Antibody Fv design against an AlpA family regulator

The target is an AlpA family transcriptional regulator from Succinatimonas hippei, or possibly one domain of it. The site is largely helical and mixes hydrophobic and charged side chains.

Target sequence: MPKEKLLRPKQTAEMLGCGVSTLWRWVKTLDNFPQPKKISSKITVWKESDLLSWIEQKFSKDEFHA

Starting Fv, heavy and light chains: VH: QVQLQESGPGLVKPSETLSLTCTVSGGSISSSRYSWGWIRQPPGKGLEWIGSILYTGSANYNPSLKSRVTISVDTSKNQFSLKMNSMTAADTAVYYCARLPSLDLGDGVTLLLGGGGYWGQGTLVTVSS VL: QSALTQPPSVSGAPGQRVAISCTGSSADINSLQLFHWYQQLPRTAPKLLIYGSSNRPSGVPDRFSGSQSGTSASLVITGLQPEDEADYFCQSVMIRLRVSVFGTGTKVTVL

The predicted pose of the binder on its target:
């Protein structure tokens, strides 16, 4: 099984196409935006799978009804 | 329900410019939830993404085609368009327009999500001398 | 920028399981990728079959399922039916770059 990819703040911002300060603002302002996890006192990360899941929740249901 | 329809010439001479228009009906092109895309398919072959545009005029292109492609939008007519310069026989294909989900996060960031559920019927463009 | 790699064809008898792989380059490690799947019948526009890694649009039978791992995706058809004979394309969207690429396509044949 492929391992879960963990992303530091700069990597997460790059993955979303924003700046790091914008990323931290989104943590506070966007509905259900994935919250980072501290894995040590100096290391804060996001799970790539959490970012994908959050993006997938934002698909419009109107696009996908029969 | 939203419908998309391609229009334009079916025959283009080599080296000339293709110009296609997609007319959107049953819904507004002016929406931050979508981008508007062009995809082509040579006969008997696979799909190739050409590019997409937001109603604000911001466009993104397939890097291999970017030098000769322009996508534009006219919100007053509920239409978006494709221009492709320097056509060759390799550009013979069915051209589709499609509505592609996007996500506006604010702060000037809009993400392309893809996964288009609404496509035009396609229009064959043949490049022949 | 290269097309995603898919097997050119797969086949199965009615009721069987087939799987279609979709493999991309890992060249852009700084971009999330979303995968979608389309079914295409002859002379028709592609029909969205799976969006995101695993979600089915309303009206798509649950015998179709998708999954994603890194830069790869998979479509599985269980309980294969004659009407499933079609071309299938994956699509990857690279979110940071705001660009997309399609797979090479797979013809599913029902024996």
């Amino acid at each position: 099984m492929p391992k879960e990819k963990l992303l530091r703040p700069k990597q997460t911002a790059e993955m979303l196409g924003c700046g790091v300060s914008t990323l931290w603002r989104w943590v506070k302002t966007l509905d259900n935006f994935p919250q980072p996890k501290k894995i040590s006192s100096k290391i804060t990360v996001w799970k790539e799978s959490d970012l994908l899941s959050w993006i997938e929740q934002k698909f419009s249901k109107d696009e996908f009804h029969a | 329900q939203v419908q998309l329809q391609e229009s334009g010439p079916g025959l283009v001479k080599p080296s000339e410019t293709l110009s296609l228009t997609c007319t959107v009906s049953g819904g507004s092109i002016s929406s931050s939830r979508y981008s508007w895309g062009w995809i082509r398919q040579p006969p008997g072959k696979g799909l190739e993404w050409i590019g997409s545009i937001l109603y604000t005029g911001s466009a993104n292109y397939n890097p291999s085609l970017k030098s000769r492609v322009t996508i534009s939008v006219d919100t007053s007519k509920n239409q978006f368009s494709l221009k492709m310069n320097s056509m060759t026989a390799a550009d013979t294909a069915v051209y589709y327009c499609a509505r592609l989900p996007s996500l506006d996060l604010g702060d000037g960031v809009t993400l392309l999500l893809g996964g288009g559920g609404y496509w035009g019927q396609g229009t064959l463009v043949t490049v022949s001398s | 920028q290269s097309a995603l790699t898919q097997p050119p064809s797969v086949s199965g008898a009615p009721g069987q399981r087939v799987a279609i792989s979709c493999t991309g380059s890992s060249a852009d490690i700084n971009s999330l990728q979303l995968f979608h799947w389309y079914q295409q019948l002859p002379r028709t526009a592609p029909k969205l079959l799976i969006y995101g890694s695993s979600n089915r649009p309303s009206g798509v039978p649950d015998r179709f399922s998708g999954s994603q791992s890194g830069t790869s995706a998979s479509l599985v058809i269980t309980g294969l039916q004659p009407e499933d004979e079609a071309d299938y394309f994956c699509q990857s969207v690279m979110i940071r770059l705001r660009v997309s690429v399609f797979g090479t396509g797979t013809k599913v044949t029902v024996l």

Numbering is sequential along each chain. All structures and binding outcomes here are predictions, with no affinity measurement behind them. Each mutant is built on and compared with the parent sequence, the best design up to that point.

Mutant 1. The swaps are heavy leucine 113 to phenylalanine and heavy tyrosine 118 to aspartate, in CDR-H3 residues resting on target Phe59 and Glu63 respectively. Predicted binding is lower. Phe113 adds target Phe64 and Asp118 hydrogen-bonds to target His65, but light Leu34 loses target Ile55 and Phe59. The larger ring may crowd this patch, though neither swap is tested alone.

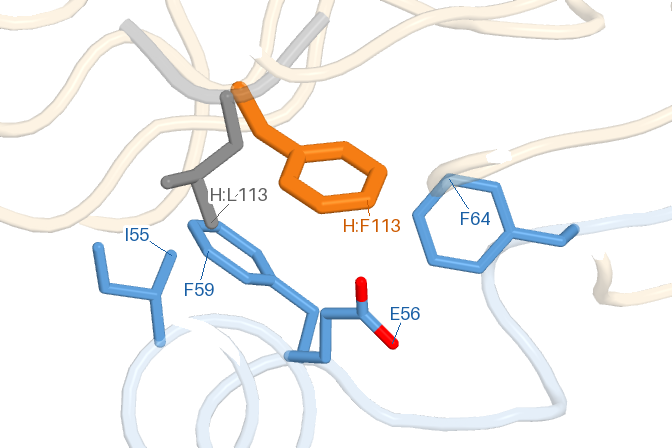
Heavy leucine 113 to phenylalanine near target Phe59 and Phe64, with the old side chain gray, the new one orange and the target blue. These views use one predicted model apiece and draw its polar contacts as dashes; a bond that most other predictions lack is treated as absent in the text.

Mutant 2. In CDR-L1, light asparagine 30 to glycine accompanies light glutamine 33 to histidine. Asn30 grazes target Glu14 and Met15, and Gln33 grazes target Leu52. The pair leaves computed binding about as it is. Both new residues remain marginal contacts, probably explaining the tolerance.

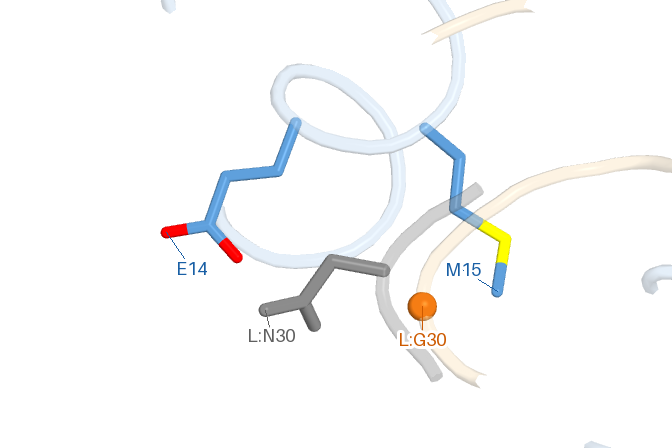
Light asparagine 30 to glycine near target Glu14 and Met15.

Mutant 3. Heavy proline 101 to glycine is paired with light glycine 52 to arginine. Pro101 lies against target Phe59 and Phe64, while Gly52, in CDR-L2, skims target Glu56. According to the prediction, this mutant binds far worse than the parent sequence. No reliable bound arrangement emerges, so contacts offer no explanation. Glycine could loosen CDR-H3, or arginine could lack room.

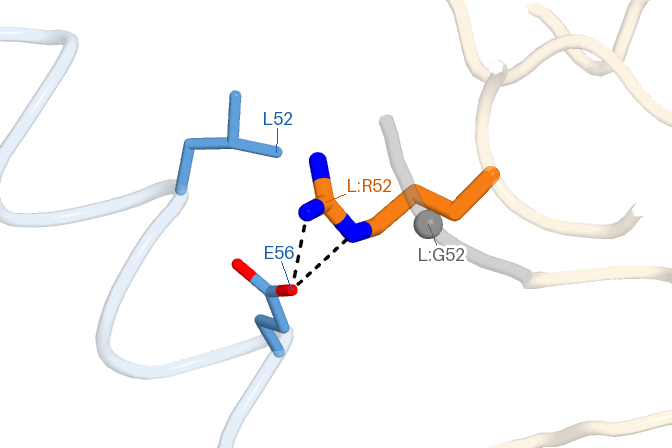
Light glycine 52 to arginine near target Leu52 and Glu56.

Mutant 4. Heavy leucine 105 to phenylalanine alters a CDR-H3 contact with target Trp26 and Trp54. Were the binder to take this swap, the expected result would be a loss of binding. The ring keeps both tryptophans and reaches target Leu30, but heavy Leu103 loses target Trp54 and heavy Asp107 loses target Thr22. The bulk seems to displace its neighbours.

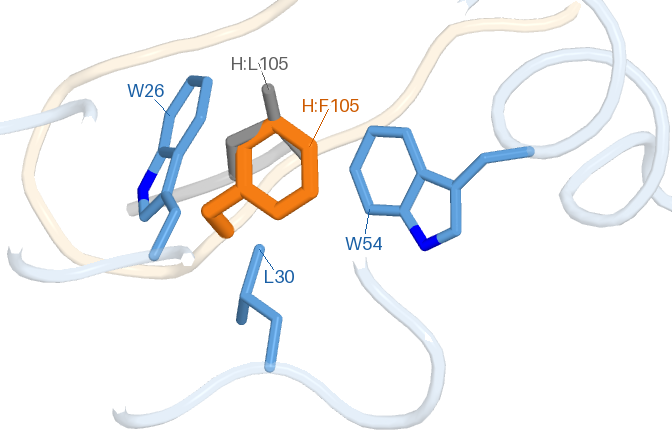
Heavy leucine 105 to phenylalanine among target Trp26, Leu30 and Trp54.

Mutant 5. The swaps are heavy aspartate 107 to serine and heavy glycine 117 to isoleucine. Asp107 forms a salt bridge with target Arg25, hydrogen-bonds to Trp26 and touches Thr22, while Gly117 brushes target Glu63. The mutant binds about as well in the model. Ser107 hydrogen-bonds to Arg25 and Ile117 meets target Phe64, so gains may offset losses.

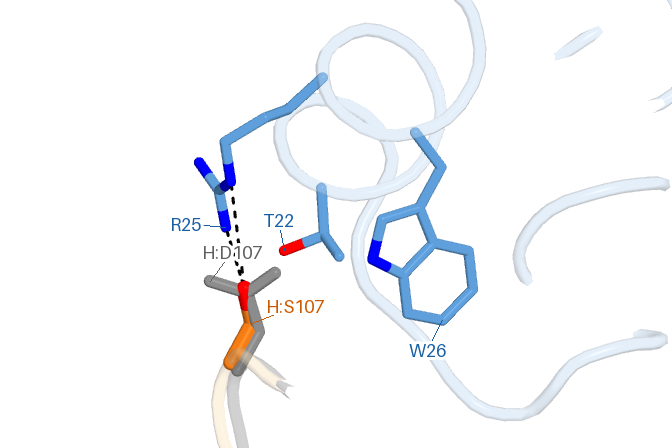
Heavy aspartate 107 to serine near target Thr22, Arg25 and Trp26.

Mutant 6. Light tyrosine 51 to histidine changes a framework residue lying against target Phe59 and Phe64. This binder is expected to bind more avidly than the parent sequence. His51 keeps Phe64 and hydrogen-bonds to target Glu56, and heavy Leu113 gains target Ile55. A smaller, polar ring may better suit this border between aromatic and acidic residues. The swap is carried forward.

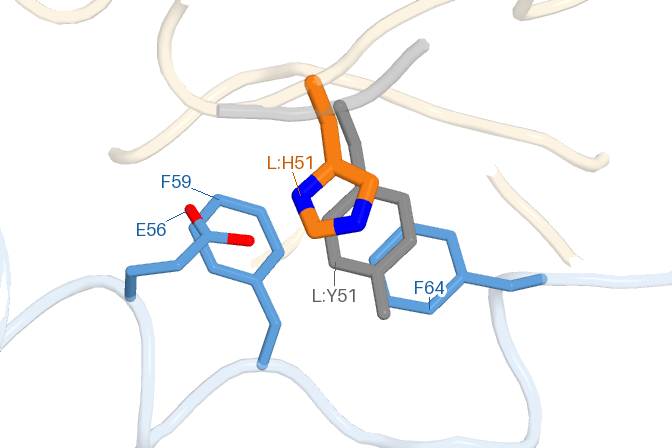
Light tyrosine 51 to histidine near target Glu56, Phe59 and Phe64.

Mutant 7. Heavy aspartate 107 to asparagine removes the charge from the residue contacting target Thr22, Arg25 and Trp26. Modelled binding is lower. Asn107 only grazes Arg25. Since serine kept a hydrogen bond there, the cost may lie in losing polar contact generally, beyond the charge alone.

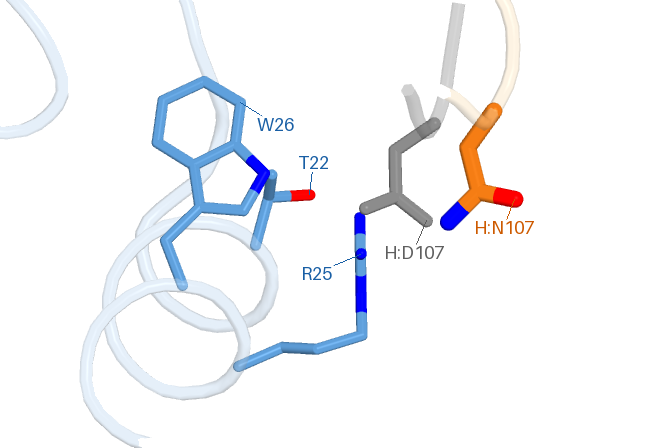
Heavy aspartate 107 to asparagine near target Thr22, Arg25 and Trp26.

Mutant 8. Light isoleucine 29 to threonine alters a CDR-L1 residue whose backbone hydrogen-bonds to target Lys5. The swap leaves predicted binding essentially unchanged. Thr29 has no persistent target contact, suggesting that this bond contributes little.

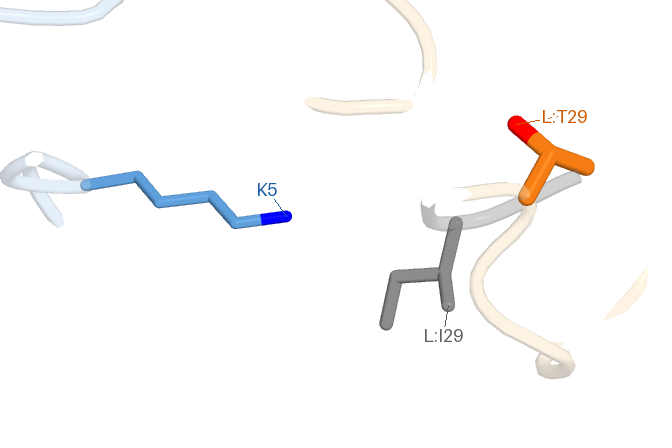
Light isoleucine 29 to threonine near target Lys5.

Mutant 9. Heavy proline 101 to alanine changes a residue now touching target Phe59 and Glu63. By the prediction, this mutant binds much like the parent sequence. Ala101 retains Phe59, and heavy Arg99 trades its salt bridge with Glu63 for a hydrogen bond to that residue's backbone. The proline ring appears dispensable.

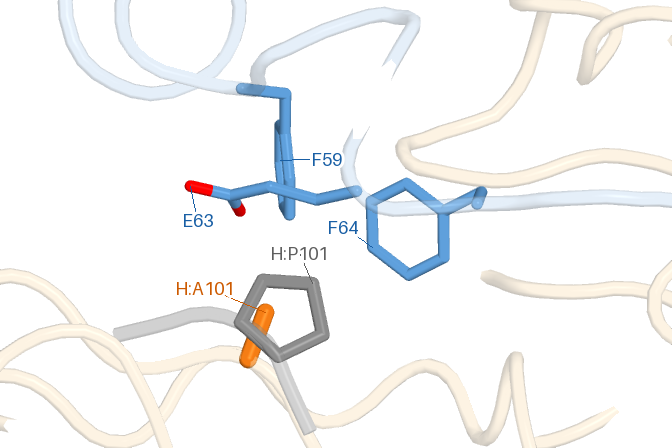
Heavy proline 101 to alanine near target Phe59, Glu63 and Phe64.

Mutant 10. Heavy serine 102 to threonine comes with light serine 53 to proline, in CDR-H3 and CDR-L2 respectively. Neither serine holds a lasting target contact. Adopting both would improve computed binding. Pro53 settles against target Glu56, while Thr102 still makes no regular contact. Elsewhere, heavy Val109 gains target Cys18 and light Arg96 hydrogen-bonds to the backbone of target Glu14. Either swap might steady its loop, and both are carried forward.

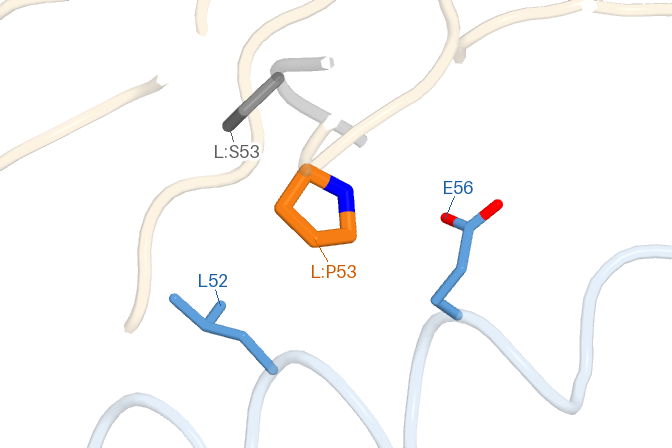
Light serine 53 to proline near target Leu52 and Glu56.

Mutant 11. The swaps are heavy glycine 116 to arginine and light histidine 51 to valine. Gly116 skims target Glu63, and His51 now rests on target Phe59 and Phe64. The mutant is predicted to bind far worse. Val51 keeps both phenylalanines and Arg116 touches Glu63, but heavy Arg99 and Tyr118 lose their contacts with that glutamate. Crowding by arginine or loss of the histidine ring could be responsible.

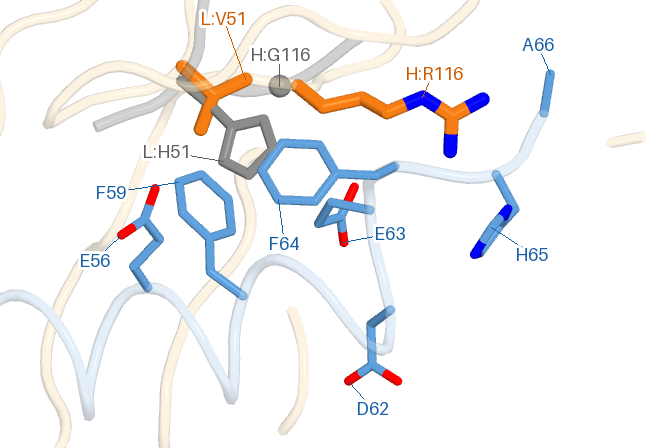
Heavy glycine 116 to arginine and light histidine 51 to valine near target Phe59, Glu63 and Phe64.

Mutant 12. Heavy leucine 105 to isoleucine returns to the contact with target Trp26 and Trp54. In the model, this binder holds the target about as avidly as the parent sequence. Ile105 keeps both tryptophans, which suggests that size matters more here than branching.

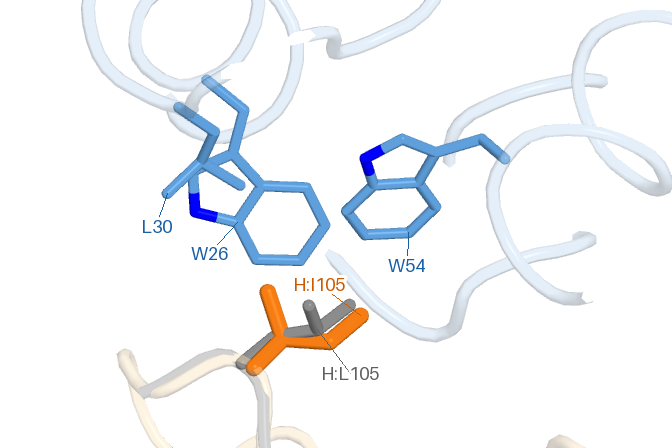
Heavy leucine 105 to isoleucine near target Trp26 and Trp54.

Mutant 13. Light serine 58 to glutamate changes a CDR-L2 residue that brushes target Phe64 and Ala66. Predicted binding is steady. Glu58 also grazes target His65 but forms nothing firm, so its charge probably matters little.

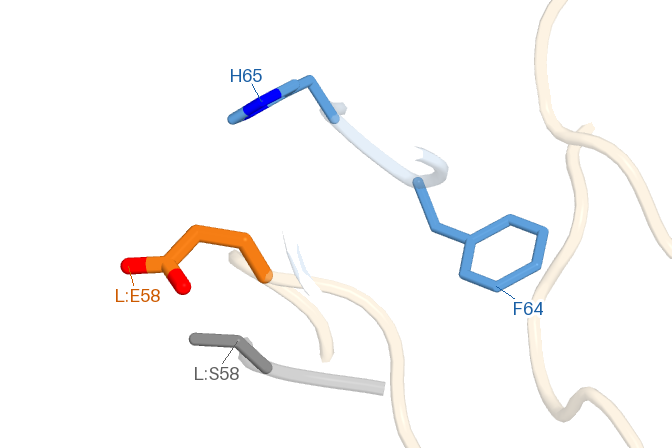
Light serine 58 to glutamate near target Phe64 and His65.

Mutant 14. Heavy tyrosine 34 to methionine alters a CDR-H1 residue in faint contact with target Glu63. The swap weakens computed binding. Met34 presses against Glu63, whose salt bridge shifts from heavy Arg99 to heavy Arg33, and light His36 loses target Phe59. Tyrosine may help organize its neighbours.

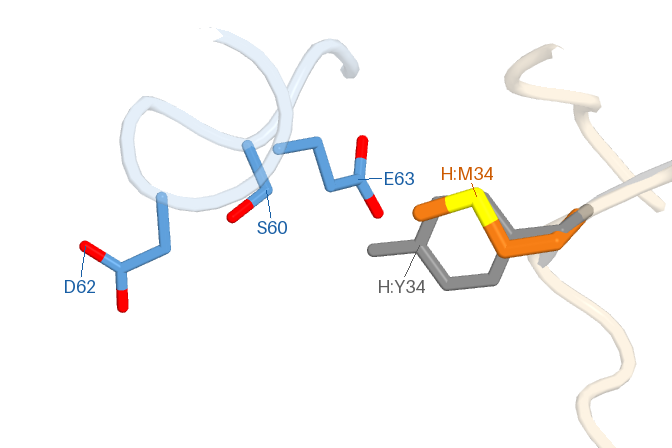
Heavy tyrosine 34 to methionine near target Ser60, Asp62 and Glu63.

Mutant 15. Light isoleucine 95 to leucine reshapes a CDR-L3 residue that just reaches target Ile55. According to the prediction, this mutant binds better than the parent sequence. Leu95 packs against Ile55, although light His36 loses target Phe59. Branching farther from the backbone probably helps it fill the gap. The swap is carried forward.

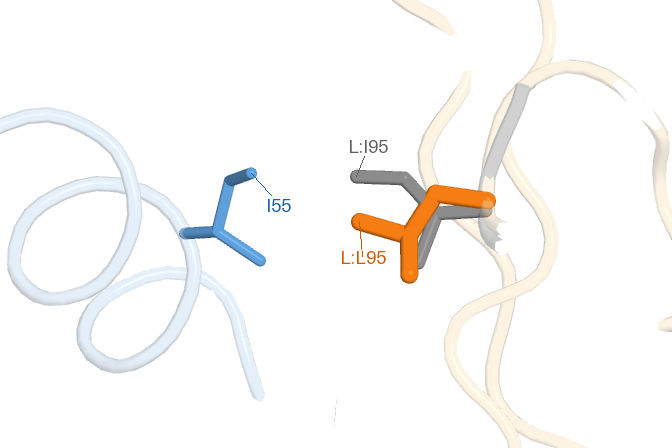
Light isoleucine 95 to leucine beside target Ile55.

Mutant 16. Light histidine 51 to tryptophan enlarges the ring lying on target Phe59 and Phe64. The expected result is a loss of binding. Trp51 keeps both contacts, but light Pro53 and Asn55 lose target Glu56. The bulkier ring likely pushes CDR-L2 away.

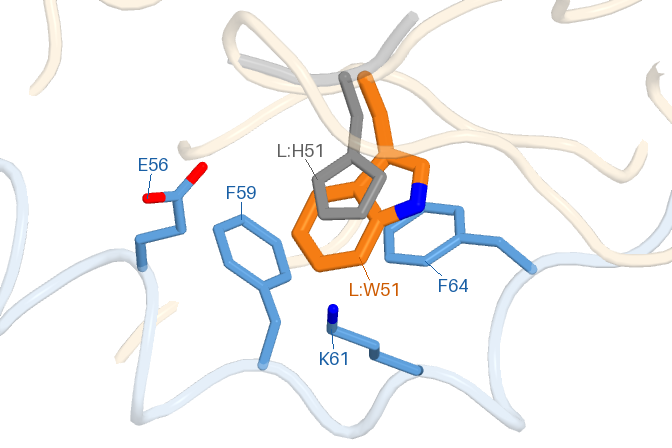
Light histidine 51 to tryptophan near target Glu56, Phe59 and Phe64.

The best design is mutant 15, which carries heavy Thr102 and light His51, Pro53 and Leu95. It is predicted to bind far better than the starting Fv, with a confidently modelled interface.

Final sequence: VH: QVQLQESGPGLVKPSETLSLTCTVSGGSISSSRYSWGWIRQPPGKGLEWIGSILYTGSANYNPSLKSRVTISVDTSKNQFSLKMNSMTAADTAVYYCARLPTLDLGDGVTLLLGGGGYWGQGTLVTVSS VL: QSALTQPPSVSGAPGQRVAISCTGSSADINSLQLFHWYQQLPRTAPKLLIHGPSNRPSGVPDRFSGSQSGTSASLVITGLQPEDEADYFCQSVMLRLRVSVFGTGTKVTVL

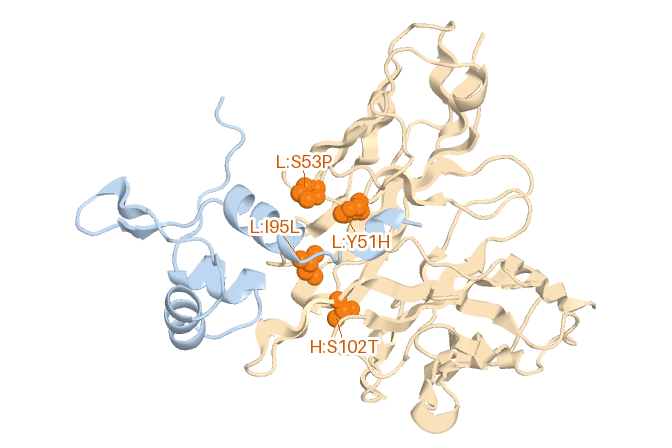
The final complex, with the target pale blue, the binder pale orange and side chains that differ from the start as orange spheres.

The predictions favor medium-sized aliphatic side chains on this target's hydrophobic face. Heavy Leu103 and leucine or isoleucine at heavy 105 cover target Trp54 and Trp26. Heavy Leu113, light Leu34 and light Leu95 share target Ile55 and Phe59, while light Leu32 spans target Met15, Leu51 and Leu52. Histidine is the preferred residue of those tried at light 51, beside target Phe59 and Phe64, and light Pro53 with heavy Thr102 is favored as a pair.

Around that face, the models favor a polar partner for target Arg25 at heavy 107, ideally aspartate, and heavy Tyr34 and Arg99 beside target Glu63. Light 29, 30, 33 and 58 tolerate the changes tried. The predictions argue against phenylalanine at heavy 105, tryptophan at light 51, asparagine at heavy 107 and methionine at heavy 34. Replacing glycine with arginine at light 52 or heavy 116 also looks risky, though each was tried only alongside another swap.